# Reshaping a nanobody against a DUF4259 domain-containing protein

The target, a DUF4259 domain-containing protein from Paracoccaceae: MGTFGPGPLDNDTALDFLSEAERREDVLAALEGLKPHLGQSVPADLSERALAAAELVAFAMGRGRTDTAARLDDRIRAMDLSDLVEAARESVSGVMMGGELLDLWGEGDPAEFNSAISDLIDRLNPEVPYTPEPEMDDAPKAVCCFCNSPIGTEKAFEIDVRFQSTSFSESSWPKTAHVGCLNARLDPRHFVQAWTIEDPD

The starting binder, a 119-residue nanobody: QVQLQESGGGLVQAGGSLRLSCAASGTISDRYVSGWYRQAPGKQREWVAGIVDDRSTQYADFVKGRFTISRDNAKNTVFLQMNSLKPEDTAVYYCNRRDFSSKTPTSPWGKGTQVTVSS

This is the structural model for those sequences.
């Protein structure tokens, strides 16, 4: 498995780094690993490690993403990374100047990647206001449209319900459903398969 | 599309200073990366310095400590302050720009601005 999303921790290289990092110095090494390659084609794995390390620095500033917080174990959360903010900012700048990672995203639709990195840049800048995302308890919870029960952390279908009209465009609004709840309402010949994507954790 | 124009080059004696400007016009994003590059006769174009947004900077080893990249958001201009110039810095200097929010990441290369450093 390689990449599961556009975020700094959304790839196998980042997860390997998280499993390997033991000390502040490992984080610094990941931040600086791309420097010899500046002005050349920076290898994608070095860029991915740098972005993962920069996300850890953002967490140490109290400016981490809550949707990825569960991926950090207690060892990583305990690291004192407070003196690495400028190194992290320089490292992300180096990634954005070019290389294999940017070329790979540029071959497709880089908008989500660009947005994720722009967000990381802002979180690493103390002068930019930071609004933490609500805790899970305060966030709107997805609810299964068939049983009206919460969809915790399990996989679920998103169902677009659209009205069909002979006169003009239809509105739609998405619904969320447990995999089993949807299939329980379908004829077995029409069961929808839940395609499994390897979860980031 | 963003259009870029380099200026501020010229002839200067070794040890002197110049400030290059990279002015942008056209459709402008406020989130971008920009860089300075140079090309001497018979050589490949090489990266000199880069800036992300208005603060995060990087420099090639051969210019570190002598050159400073900066930007002025109000003027849509990126600068390269070049101090302690050496004859080896003689080249045509180019800028580029890549917008974070766009699928079209790089502006076309311009004509550049000539920097000539005499002994």
């Amino acid at each position: 498995m390689g990449t599961f999303g556009p975020g700094p921790l959304d790839n196998d290289t980042a997860l390997d780094f998280l499993s390997e990092a033991e000390r502040r110095e490992d984080v610094l090494a990941a931040l600086e690993g791309l420097k010899p390659h500046l002005g050349q084609s920076v290898p994608a794995d070095l860029s991915e490690r740098a972005l993962a390390a920069a996300e850890l620095v953002a967490f140490a500033m109290g400016r981490g993403r809550t949707d990825t917080a569960a991926r950090l174990d207690d060892r990583i959360r305990a690291m004192d990374l407070s003196d690495l903010v400028e190194a992290a900012r320089e490292s992300v700048s180096g990634v954005m100047m070019g290389g294999e990672l940017l070329d790979l995203w540029g071959e497709g639709d880089p908008a989500e990647f660009n947005s994720a990195i722009s967000d990381l840049i802002d979180r690493l800048n103390p002068e930019v206001p930071y609004t933490p995302e609500p805790e899970m308890d305060d966030a709107p919870k997805a609810v299964c449209c068939f049983c009206n029960s919460p969809i915790g952390t399990e996989k679920a279908f998103e169902i677009d319900v659209r009205f069909q009209s002979t006169s003009f465009s239809e509105s739609s609004w998405p619904k969320t459903a447990h995999v089993g709840c949807l299939n329980a309402r379908l004829d077995p010949r029409h069961f929808v398969q839940a395609w499994t994507i390897e979860d980031p954790d | 599309q963003v259009q870029l124009q380099e200026s501020g080059g010229g002839l200067v004696q070794a040890g002197g200073s110049l400030r290059l400007s990279c002015a942008a016009s056209g459709t402008i994003s406020d989130r971008y990366v920009s860089g300075w590059y140079r090309q001497a006769p018979g050589k490949q174009r090489e990266w000199v310095a880069g800036i992300v947004d208005d603060r995060s900077t990087q420099y090639a080893d051969f210019v570190k400590g002598r050159f400073t990249i900066s930007r002025d958001n109000a003027k849509n201009t990126v600068f390269l302050q070049m101090n302690s110039l050496k004859p080896e810095d003689t080249a045509v200097y180019y800028c580029n720009r890549r917008d974070f929010s766009s699928k079209t990441p790089t502006s076309p290369w311009g004509k550049g601005t000539q920097v000539t450093v005499s002994s």

The site lay mostly on target helices, where hydrophobic Met96, Met97, Leu102, Ile117 and Ile121 sat among polar residues such as Arg89, Glu90, Ser93, Asn114, Ser118 and Asp122. Target loops added Leu38, Gly39, Asp109 and Val128. The nanobody approached with all three CDRs and framework Trp47.

All structures and effects on binding were computed, and none was measured in a laboratory. Residues are numbered sequentially along each chain, not by an antibody scheme. Each mutant was compared with the parent sequence, meaning the best design up to that point.

## 1. Asp99 to Ser and Phe100 to Asp

In the binder's CDR3, Asp99 grazed target Asn114, while Phe100 lay against Met96 and Ile121 and made a backbone hydrogen bond to Asn114. With both substituted, predicted binding was far weaker, and no reliable pose emerged. Putting a carboxylate against hydrophobic side chains was a plausible cause, though the two changes were not separated.

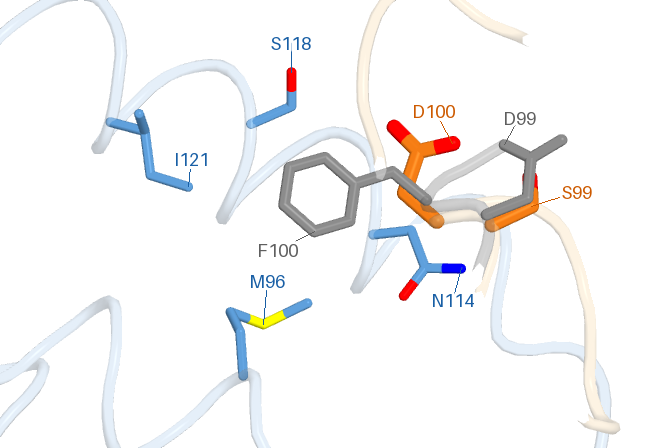
Phe100 to Asp and Asp99 to Ser, laid onto the parent's pose by target Met96, Asn114, Ser118 and Ile121, with old side chains gray, new ones orange and target residues blue. Throughout, dashed lines are the polar contacts of just the one model drawn; the text goes by what most predictions agree on, which may be fewer bonds.

## 2. Gln58 to Leu

Gln58 in CDR2 hydrogen-bonded to the backbone of target Glu90 and touched both Glu90 and Met97. Leucine was predicted to improve binding, and this mutant became the parent sequence. Leu58 rested against target Leu38, Glu90 and Ser93. Nonpolar contact apparently outweighed the loss of both the hydrogen bond and a salt bridge from binder Arg55 to target Glu127.

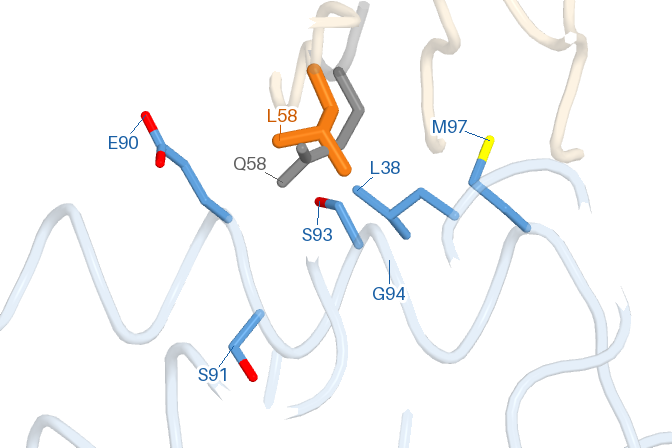
Gln58 to Leu among target Leu38, Glu90, Ser93 and Met97.

## 3. Arg31 to Lys

Arg31 in CDR1 touched target Ser118 and formed a salt bridge with Asp122. Lysine left predicted binding about the same, so arginine stayed. Lys31 kept the salt bridge without the Ser118 contact, suggesting that either positive side chain could serve.

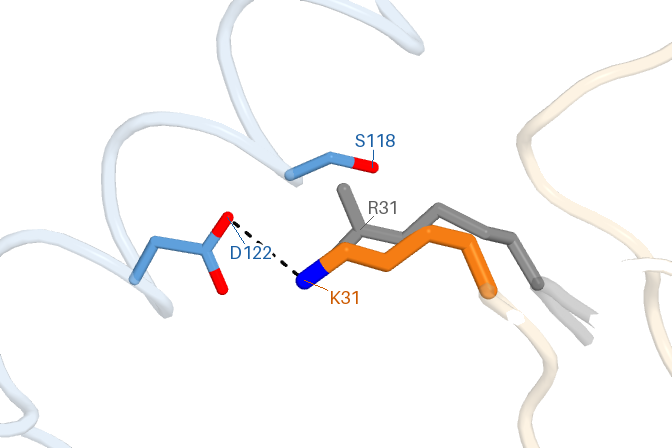
Arg31 to Lys beside target Ser118 and Asp122.

## 4. Ser34 to Leu

Ser34 in CDR1 made only glancing contact with target Met97. The substitution was predicted to impair binding severely, leaving no dependable pose. This position usually faces into the nanobody fold, so the larger side chain may have disturbed the binder itself.

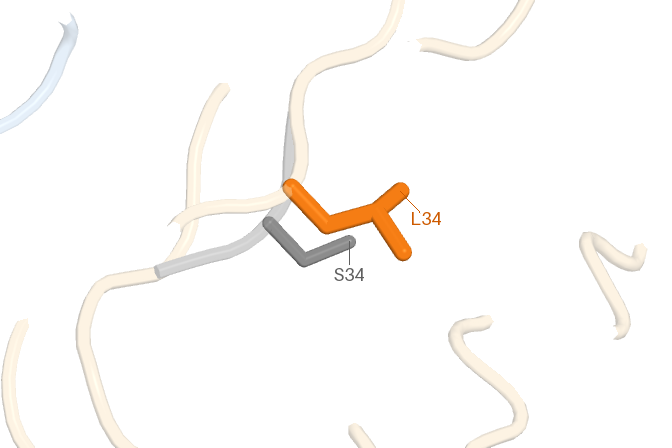
Ser34 to Leu, with no target residue near enough to draw.

## 5. Val52 to Phe

Val52 in CDR2 sat against target Ser93. With phenylalanine, predicted binding was much weaker, and the nanobody could not be placed with confidence. The ring probably needed more room than the helix surface allowed.

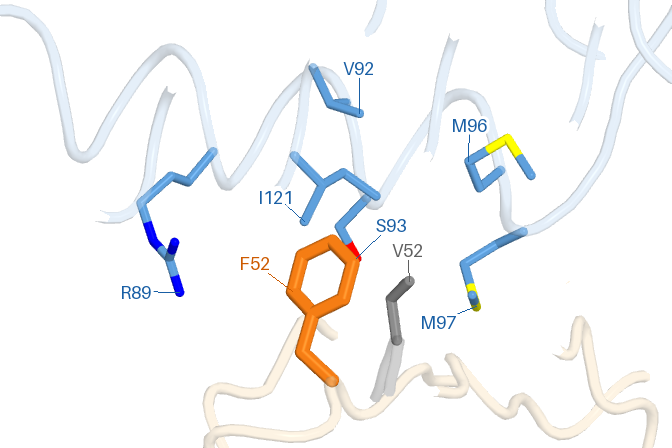
Val52 to Phe near target Ser93, Met96, Met97 and Ile121.

## 6. Gly50 to Tyr

Gly50 in CDR2 just brushed target Met97. Predicted binding was weaker for the tyrosine mutant, even though Tyr50 reached target Ser93, Gly94 and Met97. The added contacts did not explain the loss, but the ring may have crowded a close approach that glycine permitted.

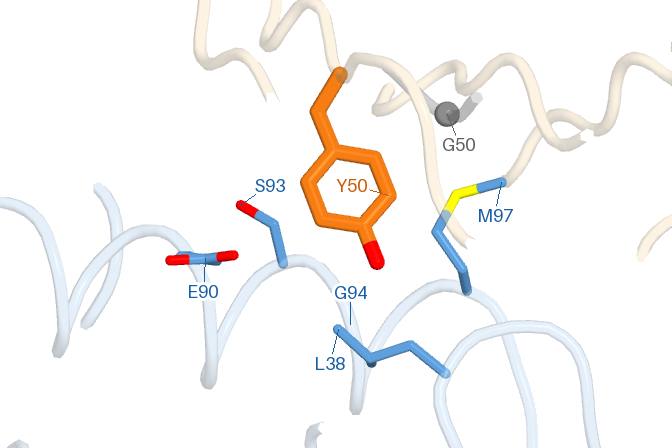
Gly50 to Tyr facing target Ser93, Gly94 and Met97.

## 7. Gly50 to Asn and Asp53 to Lys

This mutant paired another substitution at Gly50, by target Met97, with a charge reversal at CDR2 Asp53, which lay near the like-charged target Asp122. Together they were predicted to impair binding greatly, and no trustworthy complex formed. Any relief of repulsion was evidently insufficient. Crowding at position 50 would fit the tyrosine result, but Lys53 could also have been responsible.

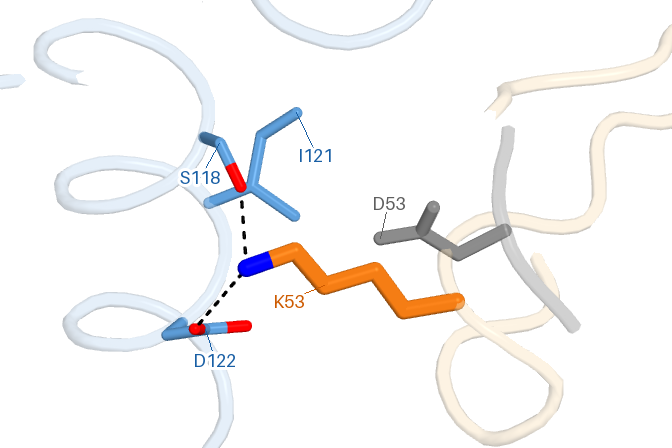
Asp53 to Lys near target Ser118, Ile121 and Asp122.

## 8. Asp53 to Phe

Here binder Asp53, still close to target Asp122, was substituted alone. Predicted binding was far stronger, and Phe53 joined Leu58 in the parent sequence. The ring settled against target Met96, Ser118 and Ile121, so the gain probably came from covering hydrophobic surface while removing a repulsion.

Elsewhere, binder Val52 reached Met96, Arg98 met Leu102 and Arg55 regained its bridge to Glu127. Hydrogen bonds from binder Arg98 and Phe100 to the target were lost.

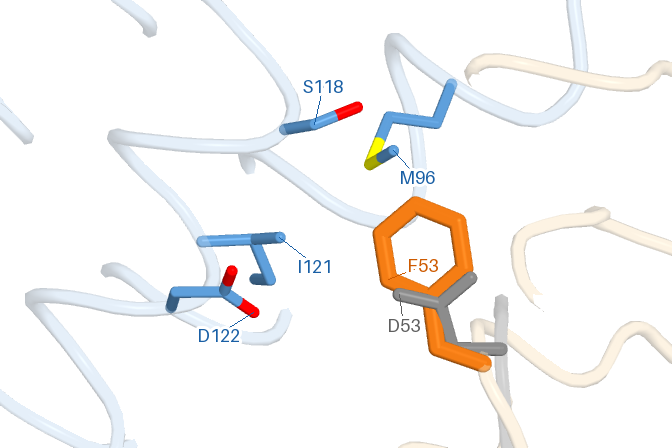
Asp53 to Phe among target Met96, Ser118, Ile121 and Asp122.

## 9. Ser34 to Met and Ser56 to Val

Both binder serines made marginal contacts, Ser34 with target Met97 and CDR2 Ser56 with Arg89 and Ser93. The double mutant had much weaker predicted binding and no credible pose. The earlier leucine result cast suspicion on bulk at position 34, although this pair alone could not settle it.

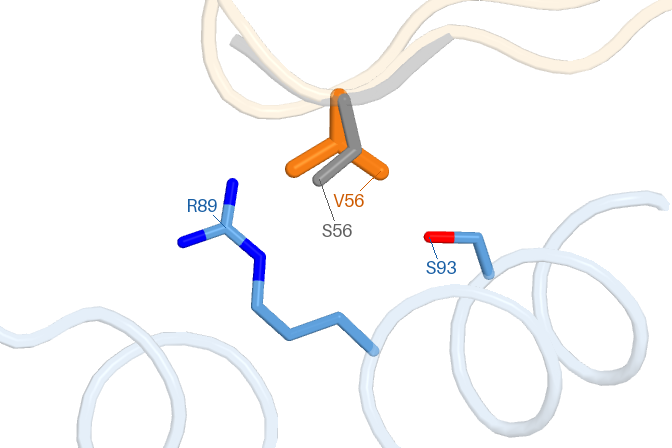
Ser56 to Val, laid onto the parent's pose by target Arg89 and Ser93.

## 10. Ser56 to Val

Ser56, lightly touching target Arg89 and Ser93, was next substituted by itself. Predicted binding was essentially unchanged, and the parent sequence stood. Val56 made firmer contact with both residues, perhaps offset by the loss of binder Arg55's bridge to Glu127. That valine was tolerated pointed to Met34 as the problem in the previous mutant.

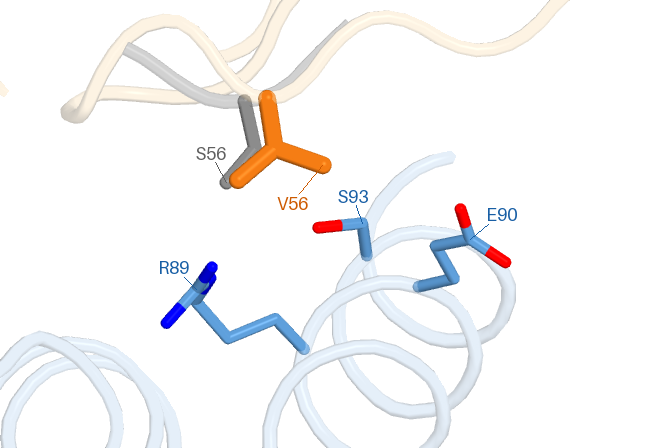
Ser56 to Val beside target Arg89, Glu90 and Ser93.

## 11. Ser56 to Val and Thr104 to Asp

The same substitution by target Arg89 and Ser93 was combined with one at CDR3 Thr104, which had no consistent target contact. The pair was predicted to improve binding, and both were carried forward. Val56 again leaned on Arg89 and Ser93, and the Arg55 bridge again disappeared.

Because valine alone had been neutral, Asp104 seemed to make the difference, by itself or together with Val56. It had no lasting hold on the target either, so the contacts left the gain unexplained.

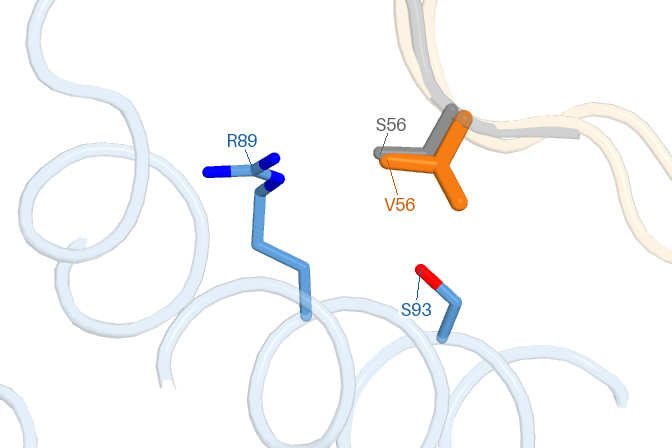
Ser56 to Val next to target Arg89 and Ser93.

## 12. Arg31 to Ser

In the new parent sequence, Arg31 still formed its salt bridge to target Asp122. With serine, predicted binding was far weaker. Ser31 made no persistent contact, and binder Arg55 took over Asp122. In CDR3, Ser102 lost its backbone hydrogen bond to target Asn114 and Lys103 let go of Asp109, suggesting that the original bridge helped position the whole nanobody.

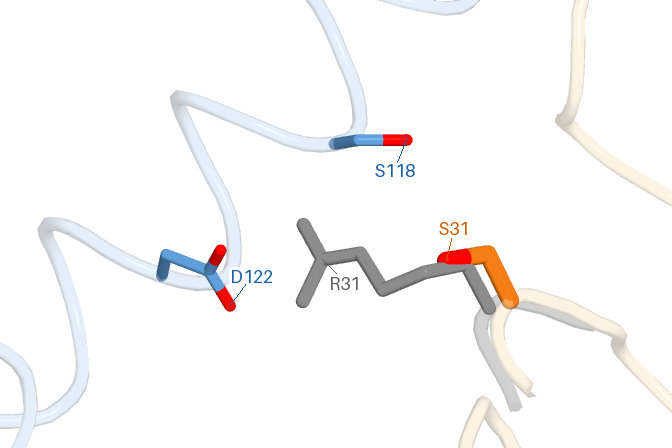
Arg31 to Ser near target Ser118 and Asp122.

## 13. Arg31 to Leu

This time a larger, nonpolar residue replaced the arginine paired with target Asp122. It too was predicted to impair binding severely. Leu31 found no stable partner, binder Arg55 left target Val128 for Asp122, and CDR3 again lost contacts with Asn114 and Asp109. Given the earlier tolerance of lysine, a positive charge with enough reach seemed to be the requirement.

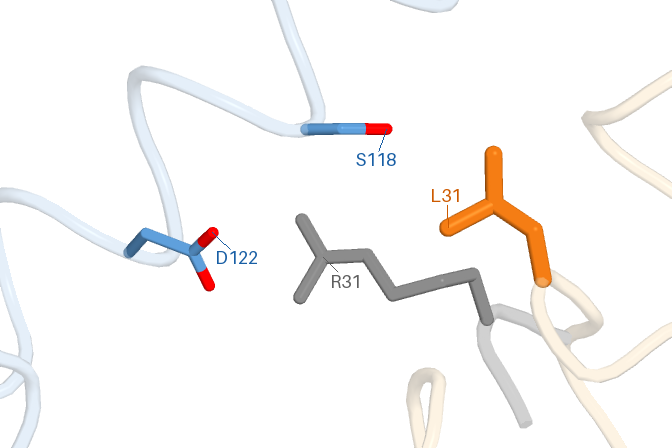
Arg31 to Leu near target Ser118 and Asp122.

## 14. Val33 to Trp

Val33 in CDR1 nestled against target Met96 and Met97. Tryptophan made predicted binding much weaker. It touched the same methionines, but binder Val52 and Phe53 both lost Met96, as though the indole had wedged them away. New contacts, including a salt bridge from binder Asp54 to target Arg89, did not compensate.

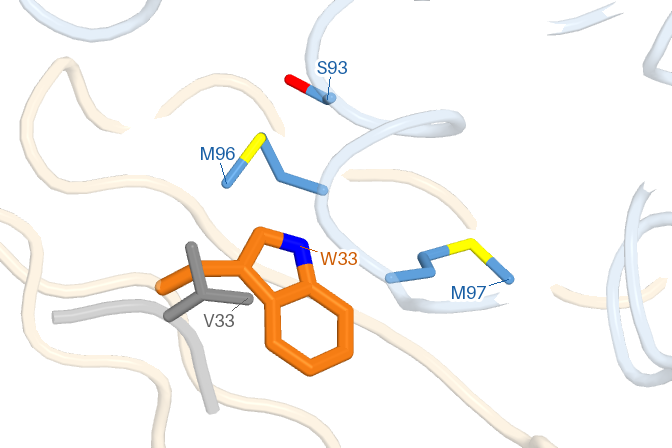
Val33 to Trp against target Ser93, Met96 and Met97.

## 15. Phe53 to Asp and Leu58 to Lys

Binder Phe53 covered target Met96, Ser118 and Ile121, while Leu58 lay against Glu90 and Ser93. Charging both positions was predicted to impair binding greatly, and the pose shifted. Asp53 held no regular contact, Lys58 only skimmed Glu90, and binder Phe100 lost target Leu102. Undoing the earlier Phe53 gain probably contributed, but the effect of Lys58 was not isolated.

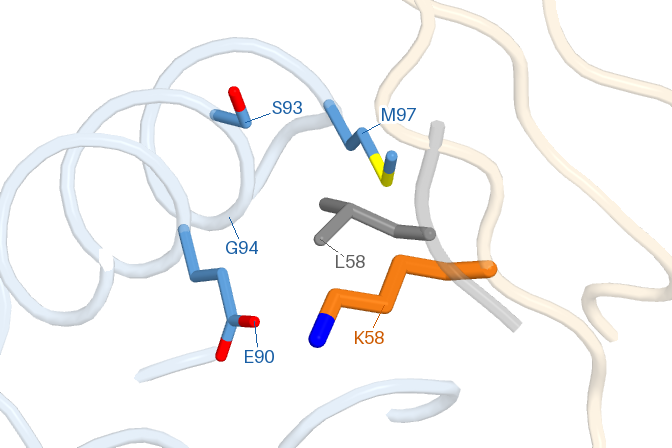
Leu58 to Lys near target Glu90, Ser93, Gly94 and Met97.

## The final design

The best design was mutant 11, carrying Asp53 to Phe, Ser56 to Val, Gln58 to Leu and Thr104 to Asp. Its interface was modelled with confidence, and its predicted binding was far stronger than that of the starting nanobody.

Final sequence: QVQLQESGGGLVQAGGSLRLSCAASGTISDRYVSGWYRQAPGKQREWVAGIVFDRVTLYADFVKGRFTISRDNAKNTVFLQMNSLKPEDTAVYYCNRRDFSSKDPTSPWGKGTQVTVSS

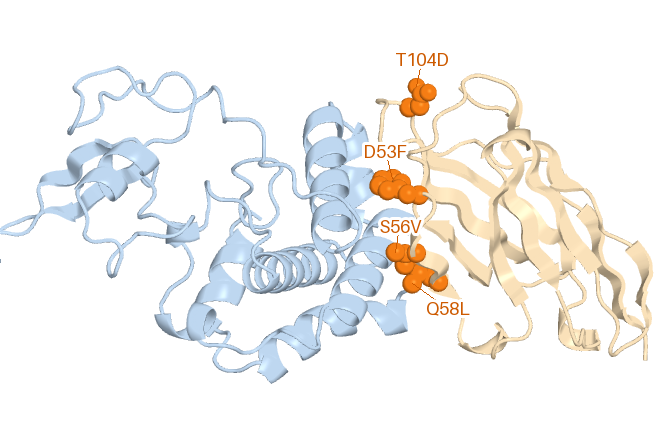
The whole final complex, with the target pale blue, the binder pale orange and side chains that differ from the start as orange spheres.

## What this target wanted from a binder

The predictions favored a closely fitted hydrophobic center around target Met96. Binder position 53 did best with an aromatic ring reaching Met96 and Ile121, flanked by compact valines at 33 and 52. Phe100 covered target Met96, Leu102 and Ile117, while Leu58 and Trp47 extended the nonpolar contact toward Glu90 and Leu38.

Around that center, they favored a long, positive side chain at binder position 31 for target Asp122. Binder Lys103 paired with Asp109 and the Ser102 backbone bonded to Asn114, though neither was tested by substitution. Val56 with Asp104 was also preferred, for reasons that remained unclear.

The predictions argued against extra bulk at binder positions 33, 34, 50 and 52, against removing the charge at 31, and against acidic side chains at 53 and probably 100.